# Mutating an antibody against an archaeal small nuclear ribonucleoprotein

The target, a small nuclear ribonucleoprotein from Archaea: MALRPFDLIHKSLNRVVTVKMKNGASFTGRMLSYDENLNLFLEDARELEVGGREFKSLVLKGGNIVCISPVE

The starting antibody Fv, with each chain numbered sequentially: VH: QVQLQQSGAELARPGASVKLSCKATGYSFKYSFIQWVKQRPGQGMEWIGAIYPLFDIIRYTQKFKGKATLTADKSSSTAFMQLRSLASEDSAVYYCARLAVPPGGDLIDYWGQGTTLTVSS VL: QAVVTQESALTTSPGETVTLTCRSSTGAVTTSNNPNWVQEKPDHLFTGLIGGTSNRIPGVPARFSGSLIGDKAALTITGAQTEDEAIYFCALRHESNYVFGGGTKLTVL

Folding the sequences together gives this model.
């Protein structure tokens, strides 16, 4: 049985993840849910830049995601 | 215990380059910024820049663009700052410090012991 | 080209409350400047105290608190102790860069 992308993302539910976007922006936040298109719903999210914006809730569109990295 | 251990004192001649190191232990190195600060006697502290090791997200203060280069080695949990074209005004104590970015605001929480650089003419 | 200004020196006594301030040349200090307070003790021993305006860093004694007072960031030490004798720096974020103040030398007699 091969590990699929959904399996790794599912294991990240309710965990802090770091997400790199196609446009070069990166975000961190606690992943509350995802859908079949890999749209992610993050809580307490933040742009990963010095002075990056904070978001109480943030949806990241799956088509714009390069990679998702769980934070321990 | 979060610890940042910096490399030892450096003596350099004008025009040379040096590479300072900052080894992190006690936390997940790749998921926090490491920033660098310059302190000269009587000159206060100057923020040089920061690096987020996971994705090599780097910010420099304009004064240090071209002077400083920040890198990180995730496998050794070590951040580096290279200073080029050294001159007498580069003589200073250089600190690394963690910049944590939790919800609610940044924390400049843990500091290295400093590395003294002397550029002799 | 922001300049961050702090009192150069303050004197207090054990048990007294003392407040250090941090002003920006660009205008009123707000939470978006993300004030941080750092303590320097002899032999270049730097310790973070407060970040995000008022968030105490874990392990920092409860007598240290951060706030905004008027147009300035403030560090208040409630019930100063002799070991609090140190230099205190504030750092403010401007355009994704931190700018440090000149430091306040606190003497506790």
């Amino acid at each position: 049985m091969a590990l699929r992308p959904f399996d790794l993302i599912h294991k990240s539910l309710n965990r802090v993840v770091t997400v790199k976007m196609k446009n070069g922006a990166s975000f961190t936040g606690r992943m509350l849910s995802y859908d079949e298109n890999l749209n992610l719903f993050l809580e307490d999210a933040r742009e990963l830049e010095v002075g990056g914006r904070e978001f109480k809730s943030l949806v990241l569109k799956g088509g714009n995601i390069v990679c998702i990295s769980p934070v321990e | 215990q979060v610890q940042l251990q910096q490399s030892g004192a450096e003596l350099a001649r004008p025009g040379a380059s040096v590479k300072l190191s900052c080894k992190a232990t006690g936390y997940s190195f790749k998921y926090s910024f490491i920033q660098w600060v310059k302190q000269r006697p009587g000159q206060g502290m100057e923020w040089i820049g920061a690096i987020y090791p996971l994705f090599d997200i780097i910010r420099y203060t304009q004064k240090f663009k071209g002077k400083a280069t920040l890198t990180a080695d995730k496998s050794s949990s070590t951040a580096f700052m290279q200073l080029r074209s050294l001159a007498s005004e580069d003589s200073a104590v250089y600190y690394c410090a963690r910049l944590a970015v939790p919800p609610g605001g940044d924390l400049i929480d843990y500091w290295g012991q400093g590395t003294t650089l002397t550029v002799s003419s | 080209q922001a300049v961050v200004t702090q009192e150069s020196a303050l004197t207090t006594s054990p048990g007294e409350t003392v407040t250090l301030t941090c002003r920006s040349s660009t205008g009123a200090v707000t939470t978006s400047n993300n004030p941080n307070w750092v303590q320097e003790k002899p032999d270049h021993l730097f310790t973070g105290l407060i970040g995000g305006t008022s968030n105490r860093i874990p392990g920092v004694p409860a007598r240290f608190s951060g706030s905004l007072i008027g147009d300035k960031a403030a560090l208040t030490i409630t019930g100063a102790q002799t070991e609090d004798e140190a230099i205190y720096f504030c750092a403010l974020r401007h355009e994704s860069n931190y700018v440090f103040g000149g430091g306040t030398k606190l003497t506790v007699l």

All structures and binding changes here were computed from predicted interfaces, and none was measured.

## 1. Heavy-chain Ser28Thr, Leu54Ala and Val101Ile

Predicted affinity decreased with these mutations, so the starting design remained the parent. In that design, heavy-chain Leu54 rested against target Thr18, Val101 lay on target Arg46, and Ser28 only grazed target Glu72. Alanine shortens a side chain and isoleucine enlarges one, but the candidate could not be placed reliably on the target, leaving the cause unclear.

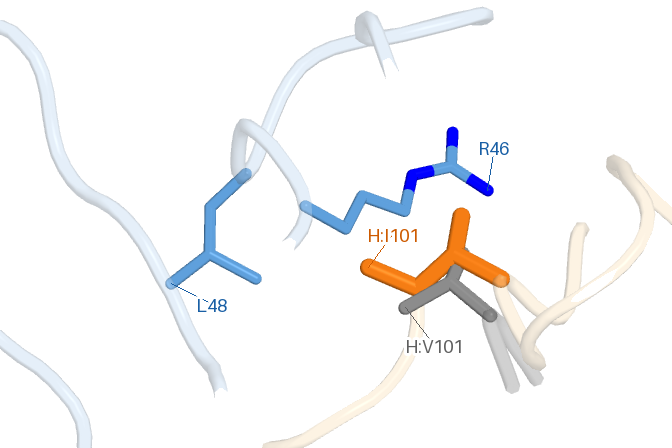
Heavy-chain Val101Ile near target Arg46 and Leu48, with the old side chain gray, the new one orange and target residues blue. The close-ups each come from a single predicted structure, whose polar contacts are dashed; the text goes by what most predictions agree on, which may be fewer bonds.

## 2. Heavy-chain Ser28Ala, Ile57Leu and Gly105Leu

This combination caused a large decrease in predicted affinity. In the parent, heavy-chain Ile57 touched target Leu48, and the backbone of Gly105, in CDR-H3, hydrogen-bonded to target Glu54. Glycine permits turns that leucine makes poorly, so that loop may have been strained. With no trustworthy model of the complex, the other mutations could not be cleared.

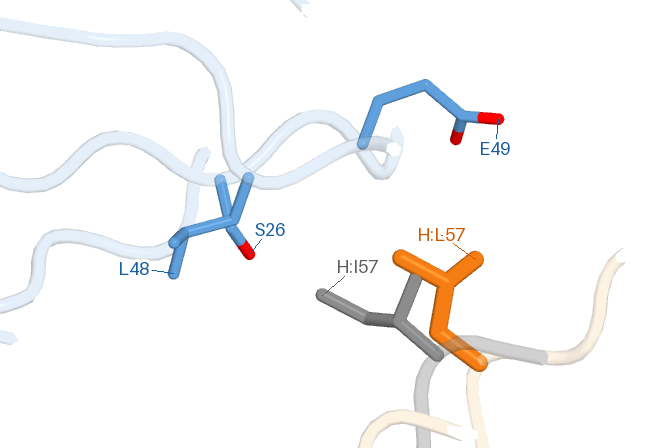
Heavy-chain Ile57Leu near target Ser26, Leu48 and Glu49.

## 3. Heavy-chain Tyr31Gly and Leu99Tyr, light-chain Ser96Ala

Predicted affinity fell sharply. Heavy-chain Tyr31 had hydrogen-bonded to target Ser69 and the Pro70 backbone while leaning on Val71. Heavy-chain Leu99 had touched target Val50, whose backbone was hydrogen-bonded to light-chain Ser96. Stripping polar groups while adding bulk near Val50 could have hurt in several ways, though the candidate's binding mode was too uncertain to say which.

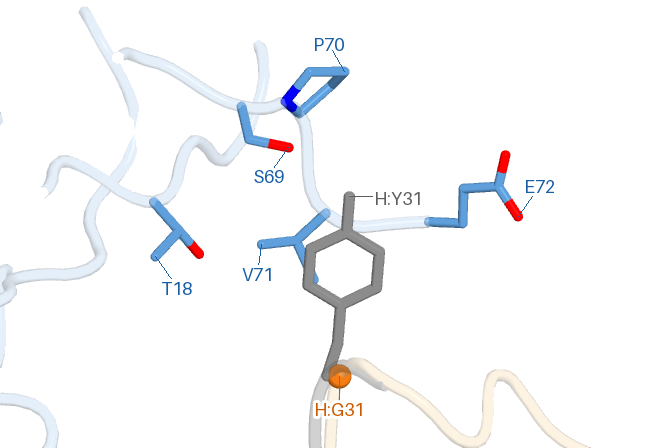
Heavy-chain Tyr31Gly near target Ser69, Pro70 and Val71.

## 4. Light-chain Arg93Val

On its own, this CDR-L3 mutation increased predicted affinity, and the candidate became the parent. Light-chain Arg93 had lain against target Val50 and Gly51, with its positive charge close to that of target Arg46. The small, neutral valine kept the Gly51 contact and probably relieved the repulsion.

Nearby, heavy-chain Asp106 gained a hydrogen bond to the target's Gly51 backbone. Light-chain Ser96 traded its bond to the target's Val50 backbone for contact with Glu49.

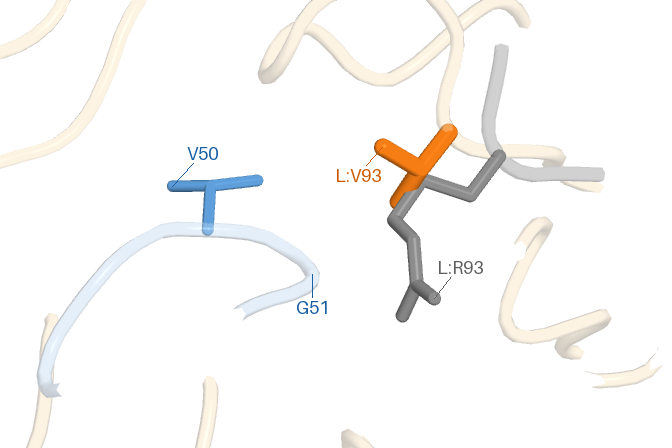
Light-chain Arg93Val beside target Val50 and Gly51.

## 5. Heavy-chain Leu107Ala, light-chain Val93Arg

A steep decrease in predicted affinity followed, and the parent kept its valine. Restoring light-chain Arg93 put a positive charge back beside target Arg46, and heavy-chain Gly105 lost its backbone bond to target Glu54. Heavy-chain position 107 made no lasting target contact with either residue. Yet the loss exceeded the previous gain, suggesting that Leu107 helps support CDR-H3.

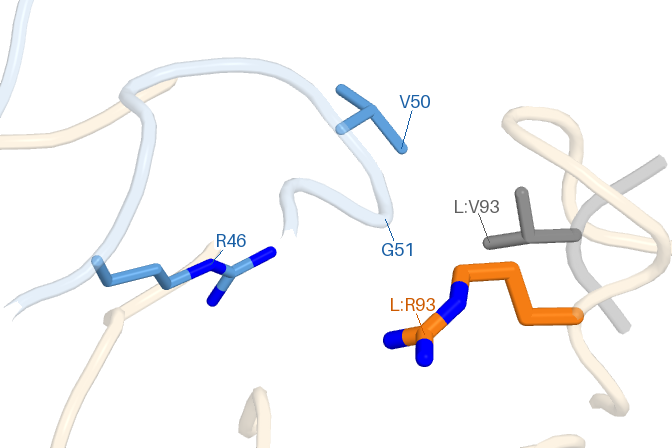
Light-chain Val93Arg near target Arg46, Val50 and Gly51.

## 6. Heavy-chain Leu54Glu

Predicted affinity was essentially unchanged, and the mutation was not kept. The leucine had packed against target Thr18, whereas the glutamate only brushed target Ser69. Heavy-chain Tyr31 lost its hydrogen bond to Ser69, but heavy-chain Phe55 and Ile57 settled onto target Leu48. These shifts may have offset each other, and the leucine's contact appeared dispensable.

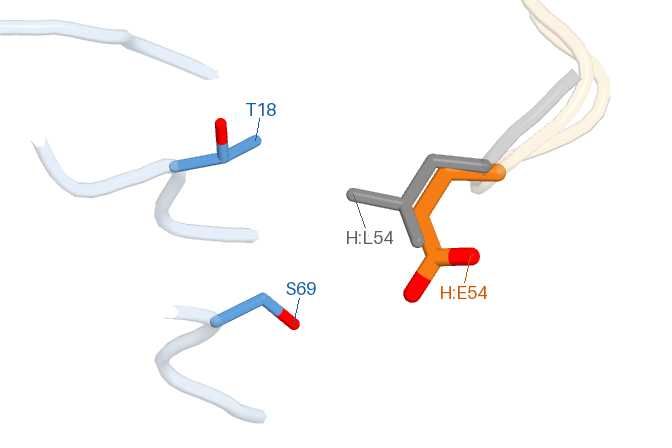
Heavy-chain Leu54Glu near target Thr18 and Ser69.

## 7. Heavy-chain Tyr52Ser, light-chain Ser96Asp

The pair greatly decreased predicted affinity. Heavy-chain Tyr52 had covered target Leu48, something serine is probably too short to do. Light-chain Ser96 had sat against target Glu49, where aspartate would bring negative charges together. Both explanations remained conjecture, because no dependable bound structure emerged.

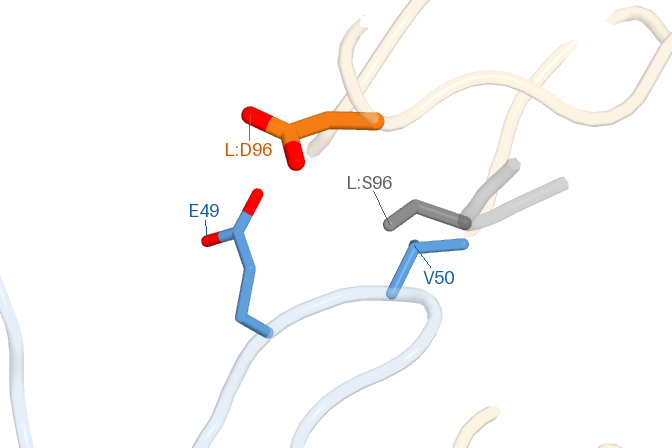
Light-chain Ser96Asp near target Glu49 and Val50.

## 8. Heavy-chain Tyr52Phe and Pro102Tyr

Predicted affinity dropped substantially. Heavy-chain Phe52 kept the tyrosine's contact with target Leu48 and added Thr18. Heavy-chain Tyr102 made a backbone hydrogen bond to target Arg46, which the proline had barely reached. Although heavy-chain Phe33 slipped off target Val50, the contacts did not explain so large a loss. The missing hydroxyl or the proline's rigidity may have mattered.

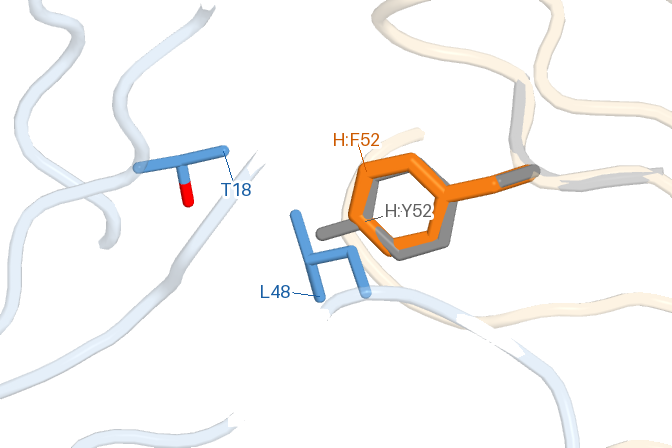
Heavy-chain Tyr52Phe beside target Thr18 and Leu48.

## 9. Heavy-chain Tyr31Val and Pro103Ile, light-chain Tyr98Phe

These mutations left predicted affinity about level, and the parent stayed. Heavy-chain Val31 still touched target Val71 but lacked the tyrosine's hydrogen bonds. Heavy-chain Ile103 spread beyond the proline's contact with target Asp44 to reach Ala45, Arg46 and Glu54, perhaps compensating. Light-chain Phe98 lay on target Val50 as the tyrosine had, suggesting that the ring supplied that contact.

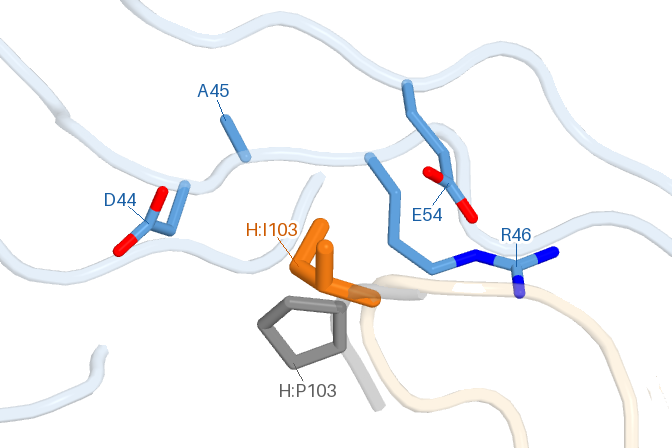
Heavy-chain Pro103Ile beside target Asp44, Ala45, Arg46 and Glu54.

## 10. Light-chain Thr31Arg

Predicted affinity barely moved, so the arginine was not carried forward. The threonine, in CDR-L1, had no stable contact with the target. Arginine reached far enough to form a salt bridge with target Glu54, and light-chain Ser96 gained a hydrogen bond to target Glu49. Surface salt bridges often return little, since both charges must shed water and a flexible side chain must hold still.

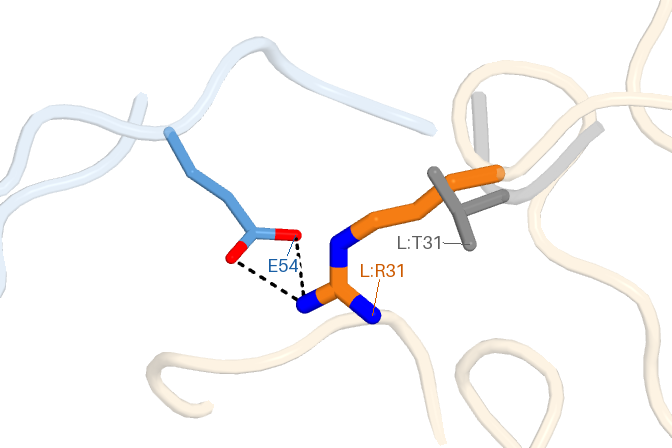
Light-chain Thr31Arg with target Glu54.

## 11. Heavy-chain Leu99Thr, Gly104Lys and Gly105Ser

Together, these CDR-H3 mutations decreased predicted affinity. Both glycines had hydrogen-bonded to target Glu54 through their backbones. Heavy-chain Ser105 still bonded to it, but Lys104 found no steady partner despite its complementary charge. Thr99 gave up the leucine's faint contact with target Val50, and heavy-chain Pro102 displaced Val101 on target Arg46. The loop may need its glycines to fit this surface.

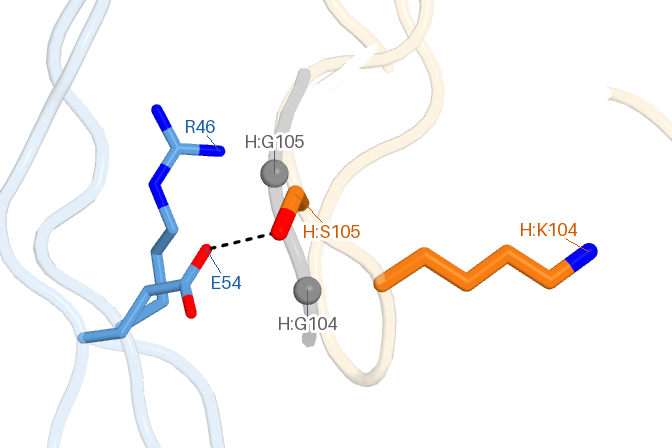
Heavy-chain Gly104Lys and Gly105Ser near target Arg46 and Glu54.

## 12. Heavy-chain Phe55Met, Ile57Leu and Asp106Glu

This candidate also showed a decrease in predicted affinity. Heavy-chain Phe55 had spanned target Thr18, Lys20, Ser26 and Cys67, while methionine reached only Thr18 and Lys20. A flat ring probably covers these strands better than a flexible chain does.

Heavy-chain Leu57 sat more firmly on target Leu48, and Glu106 preserved the aspartate's bonds to target Arg46 and Gly51. However, the salt bridge between heavy-chain Arg59 and target Glu49 disappeared, so the lost ring was not the only suspect.

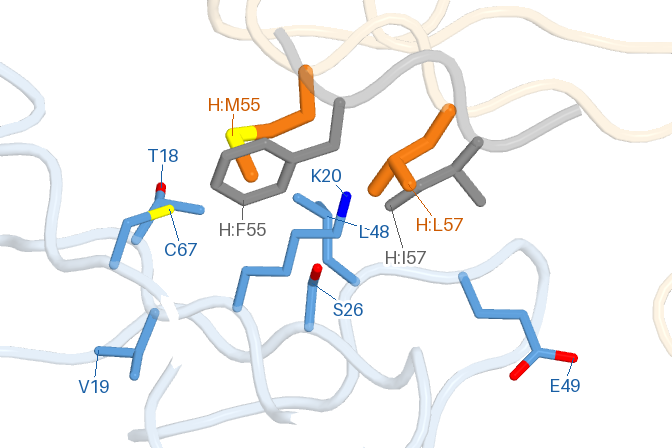
Heavy-chain Phe55Met and Ile57Leu near target Thr18, Lys20, Ser26, Leu48 and Cys67.

## 13. Heavy-chain Leu54Val and Asp106Asn

Predicted affinity went down. Heavy-chain Asn106, similar in shape to aspartate but uncharged, kept the hydrogen bond to the target's Gly51 backbone and lost the salt bridge to Arg46. Heavy-chain Val54 no longer reached target Thr18, and Tyr31 let go of target Ser69. Candidate 6 had tolerated both of those losses, making the missing charge the likelier cause.

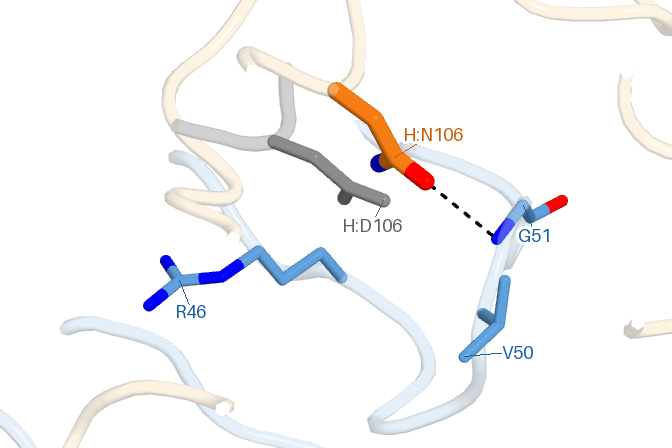
Heavy-chain Asp106Asn near target Arg46, Val50 and Gly51.

## 14. Heavy-chain Leu54Thr, Ile57Phe and Asp106Met

Here the decrease in predicted affinity was large. Heavy-chain Met106 packed against target Val50 and Gly51 but made neither the aspartate's salt bridge nor its hydrogen bond. Thr54 lost touch with the target, the bulkier Phe57 pressed on target Glu49, and heavy-chain Phe55 left target Cys67. The result was consistent with position 106 needing an acid, although the other mutations may have shared the cost.

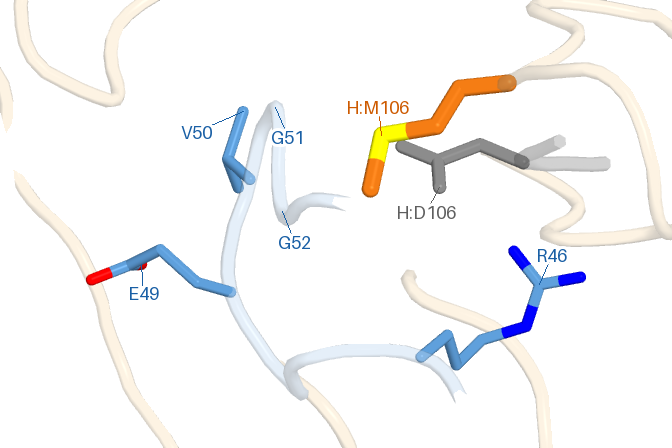
Heavy-chain Asp106Met near target Arg46, Val50 and Gly51.

## 15. Heavy-chain Leu54Glu, light-chain Asn34His and Asn97Thr

Predicted affinity increased, and all three mutations passed into the new parent. Light-chain Asn34 had only skimmed target Gly51. The longer histidine packed against it and hydrogen-bonded to the backbones of Gly51 and Gly52, which glycine's lack of a side chain leaves accessible.

Light-chain Thr97 made faint contact with target Val50, where asparagine had made none. Heavy-chain Glu54 again brushed target Ser69. Since it had been neutral alone, the light-chain pair probably supplied the gain, with histidine the more plausible contributor.

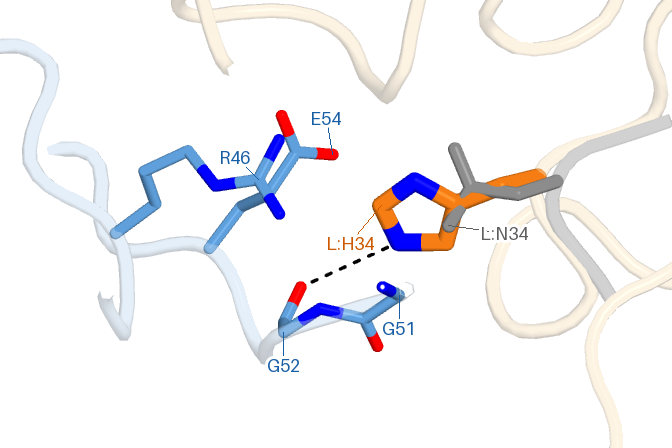
Light-chain Asn34His near target Arg46, Gly51, Gly52 and Glu54.

## 16. Heavy-chain Tyr31His and Phe33Tyr

These CDR-H1 mutations brought a further increase in predicted affinity, and both were kept. Heavy-chain Phe33 had lain against target Leu48, Glu49 and Val50. Tyrosine retained Leu48 and Val50 and added a hydrogen bond to the Leu48 backbone, presumably through its hydroxyl.

The smaller heavy-chain His31 kept the bond to target Ser69 and the contact with Val71, but not the bond to Pro70. Heavy-chain Glu54 and Phe55 closed in on Ser69, while heavy-chain Trp47 left target Val50. Neither mutation was tried alone, so the credit could not be divided.

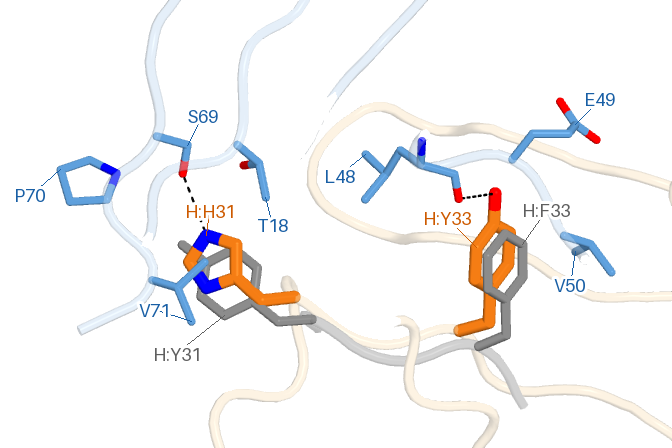
Heavy-chain Tyr31His and Phe33Tyr near target Leu48, Val50, Ser69 and Val71.

## The resulting antibody

Candidate 16 was the best overall: VH: QVQLQQSGAELARPGASVKLSCKATGYSFKHSYIQWVKQRPGQGMEWIGAIYPEFDIIRYTQKFKGKATLTADKSSSTAFMQLRSLASEDSAVYYCARLAVPPGGDLIDYWGQGTTLTVSS VL: QAVVTQESALTTSPGETVTLTCRSSTGAVTTSNHPNWVQEKPDHLFTGLIGGTSNRIPGVPARFSGSLIGDKAALTITGAQTEDEAIYFCALVHESTYVFGGGTKLTVL

It carried heavy-chain Tyr31His, Phe33Tyr and Leu54Glu with light-chain Asn34His, Arg93Val and Asn97Thr. Its interface was modelled with confidence, and its predicted affinity was far above that of the starting design.

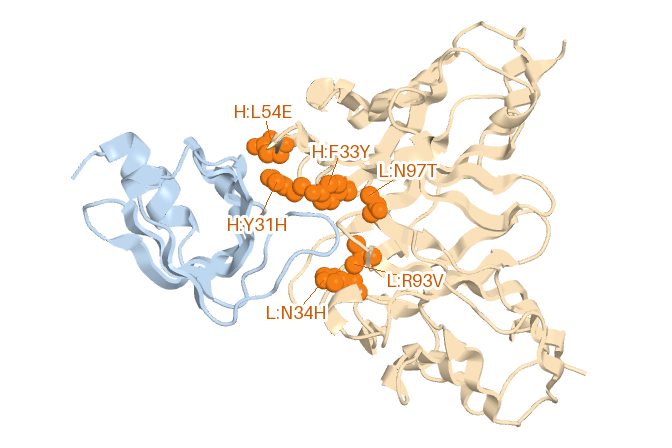
The final complex, with the target pale blue, the antibody pale orange and side chains that differ from the start as orange spheres.

## What this target wants from a binder

Around target Arg46, the predictions favor an acid at heavy-chain 106 and a small, neutral residue at light-chain 93. Along the target loop from Leu48 to Gly52, they favor side chains that both pack and hydrogen-bond to the backbone, as heavy-chain Tyr33 and light-chain His34 did. Heavy-chain Tyr52 and light-chain Tyr98 added aromatic cover for target Leu48 and Val50, while heavy-chain Arg59 and light-chain Ser96 gave target Glu49 polar partners.

On the target's strands, the models favor a broad ring at heavy-chain 55 over Thr18, Lys20 and Cys67. Target Ser69 was well served by heavy-chain His31 and Glu54, though both positions tolerated other residues. For target Glu54, backbone bonds from heavy-chain Gly104 and Gly105 appeared sufficient, and an extra salt bridge brought no predicted gain.

The clearest thing to avoid is a positive charge at light-chain 93. Less certainly, because the mutations came in groups, the predictions disfavor an acid at light-chain 96, neutralizing heavy-chain Asp106, and replacing heavy-chain Tyr52, Phe55 or the residues that probably shape CDR-H3: Pro102, Gly104, Gly105 and Leu107.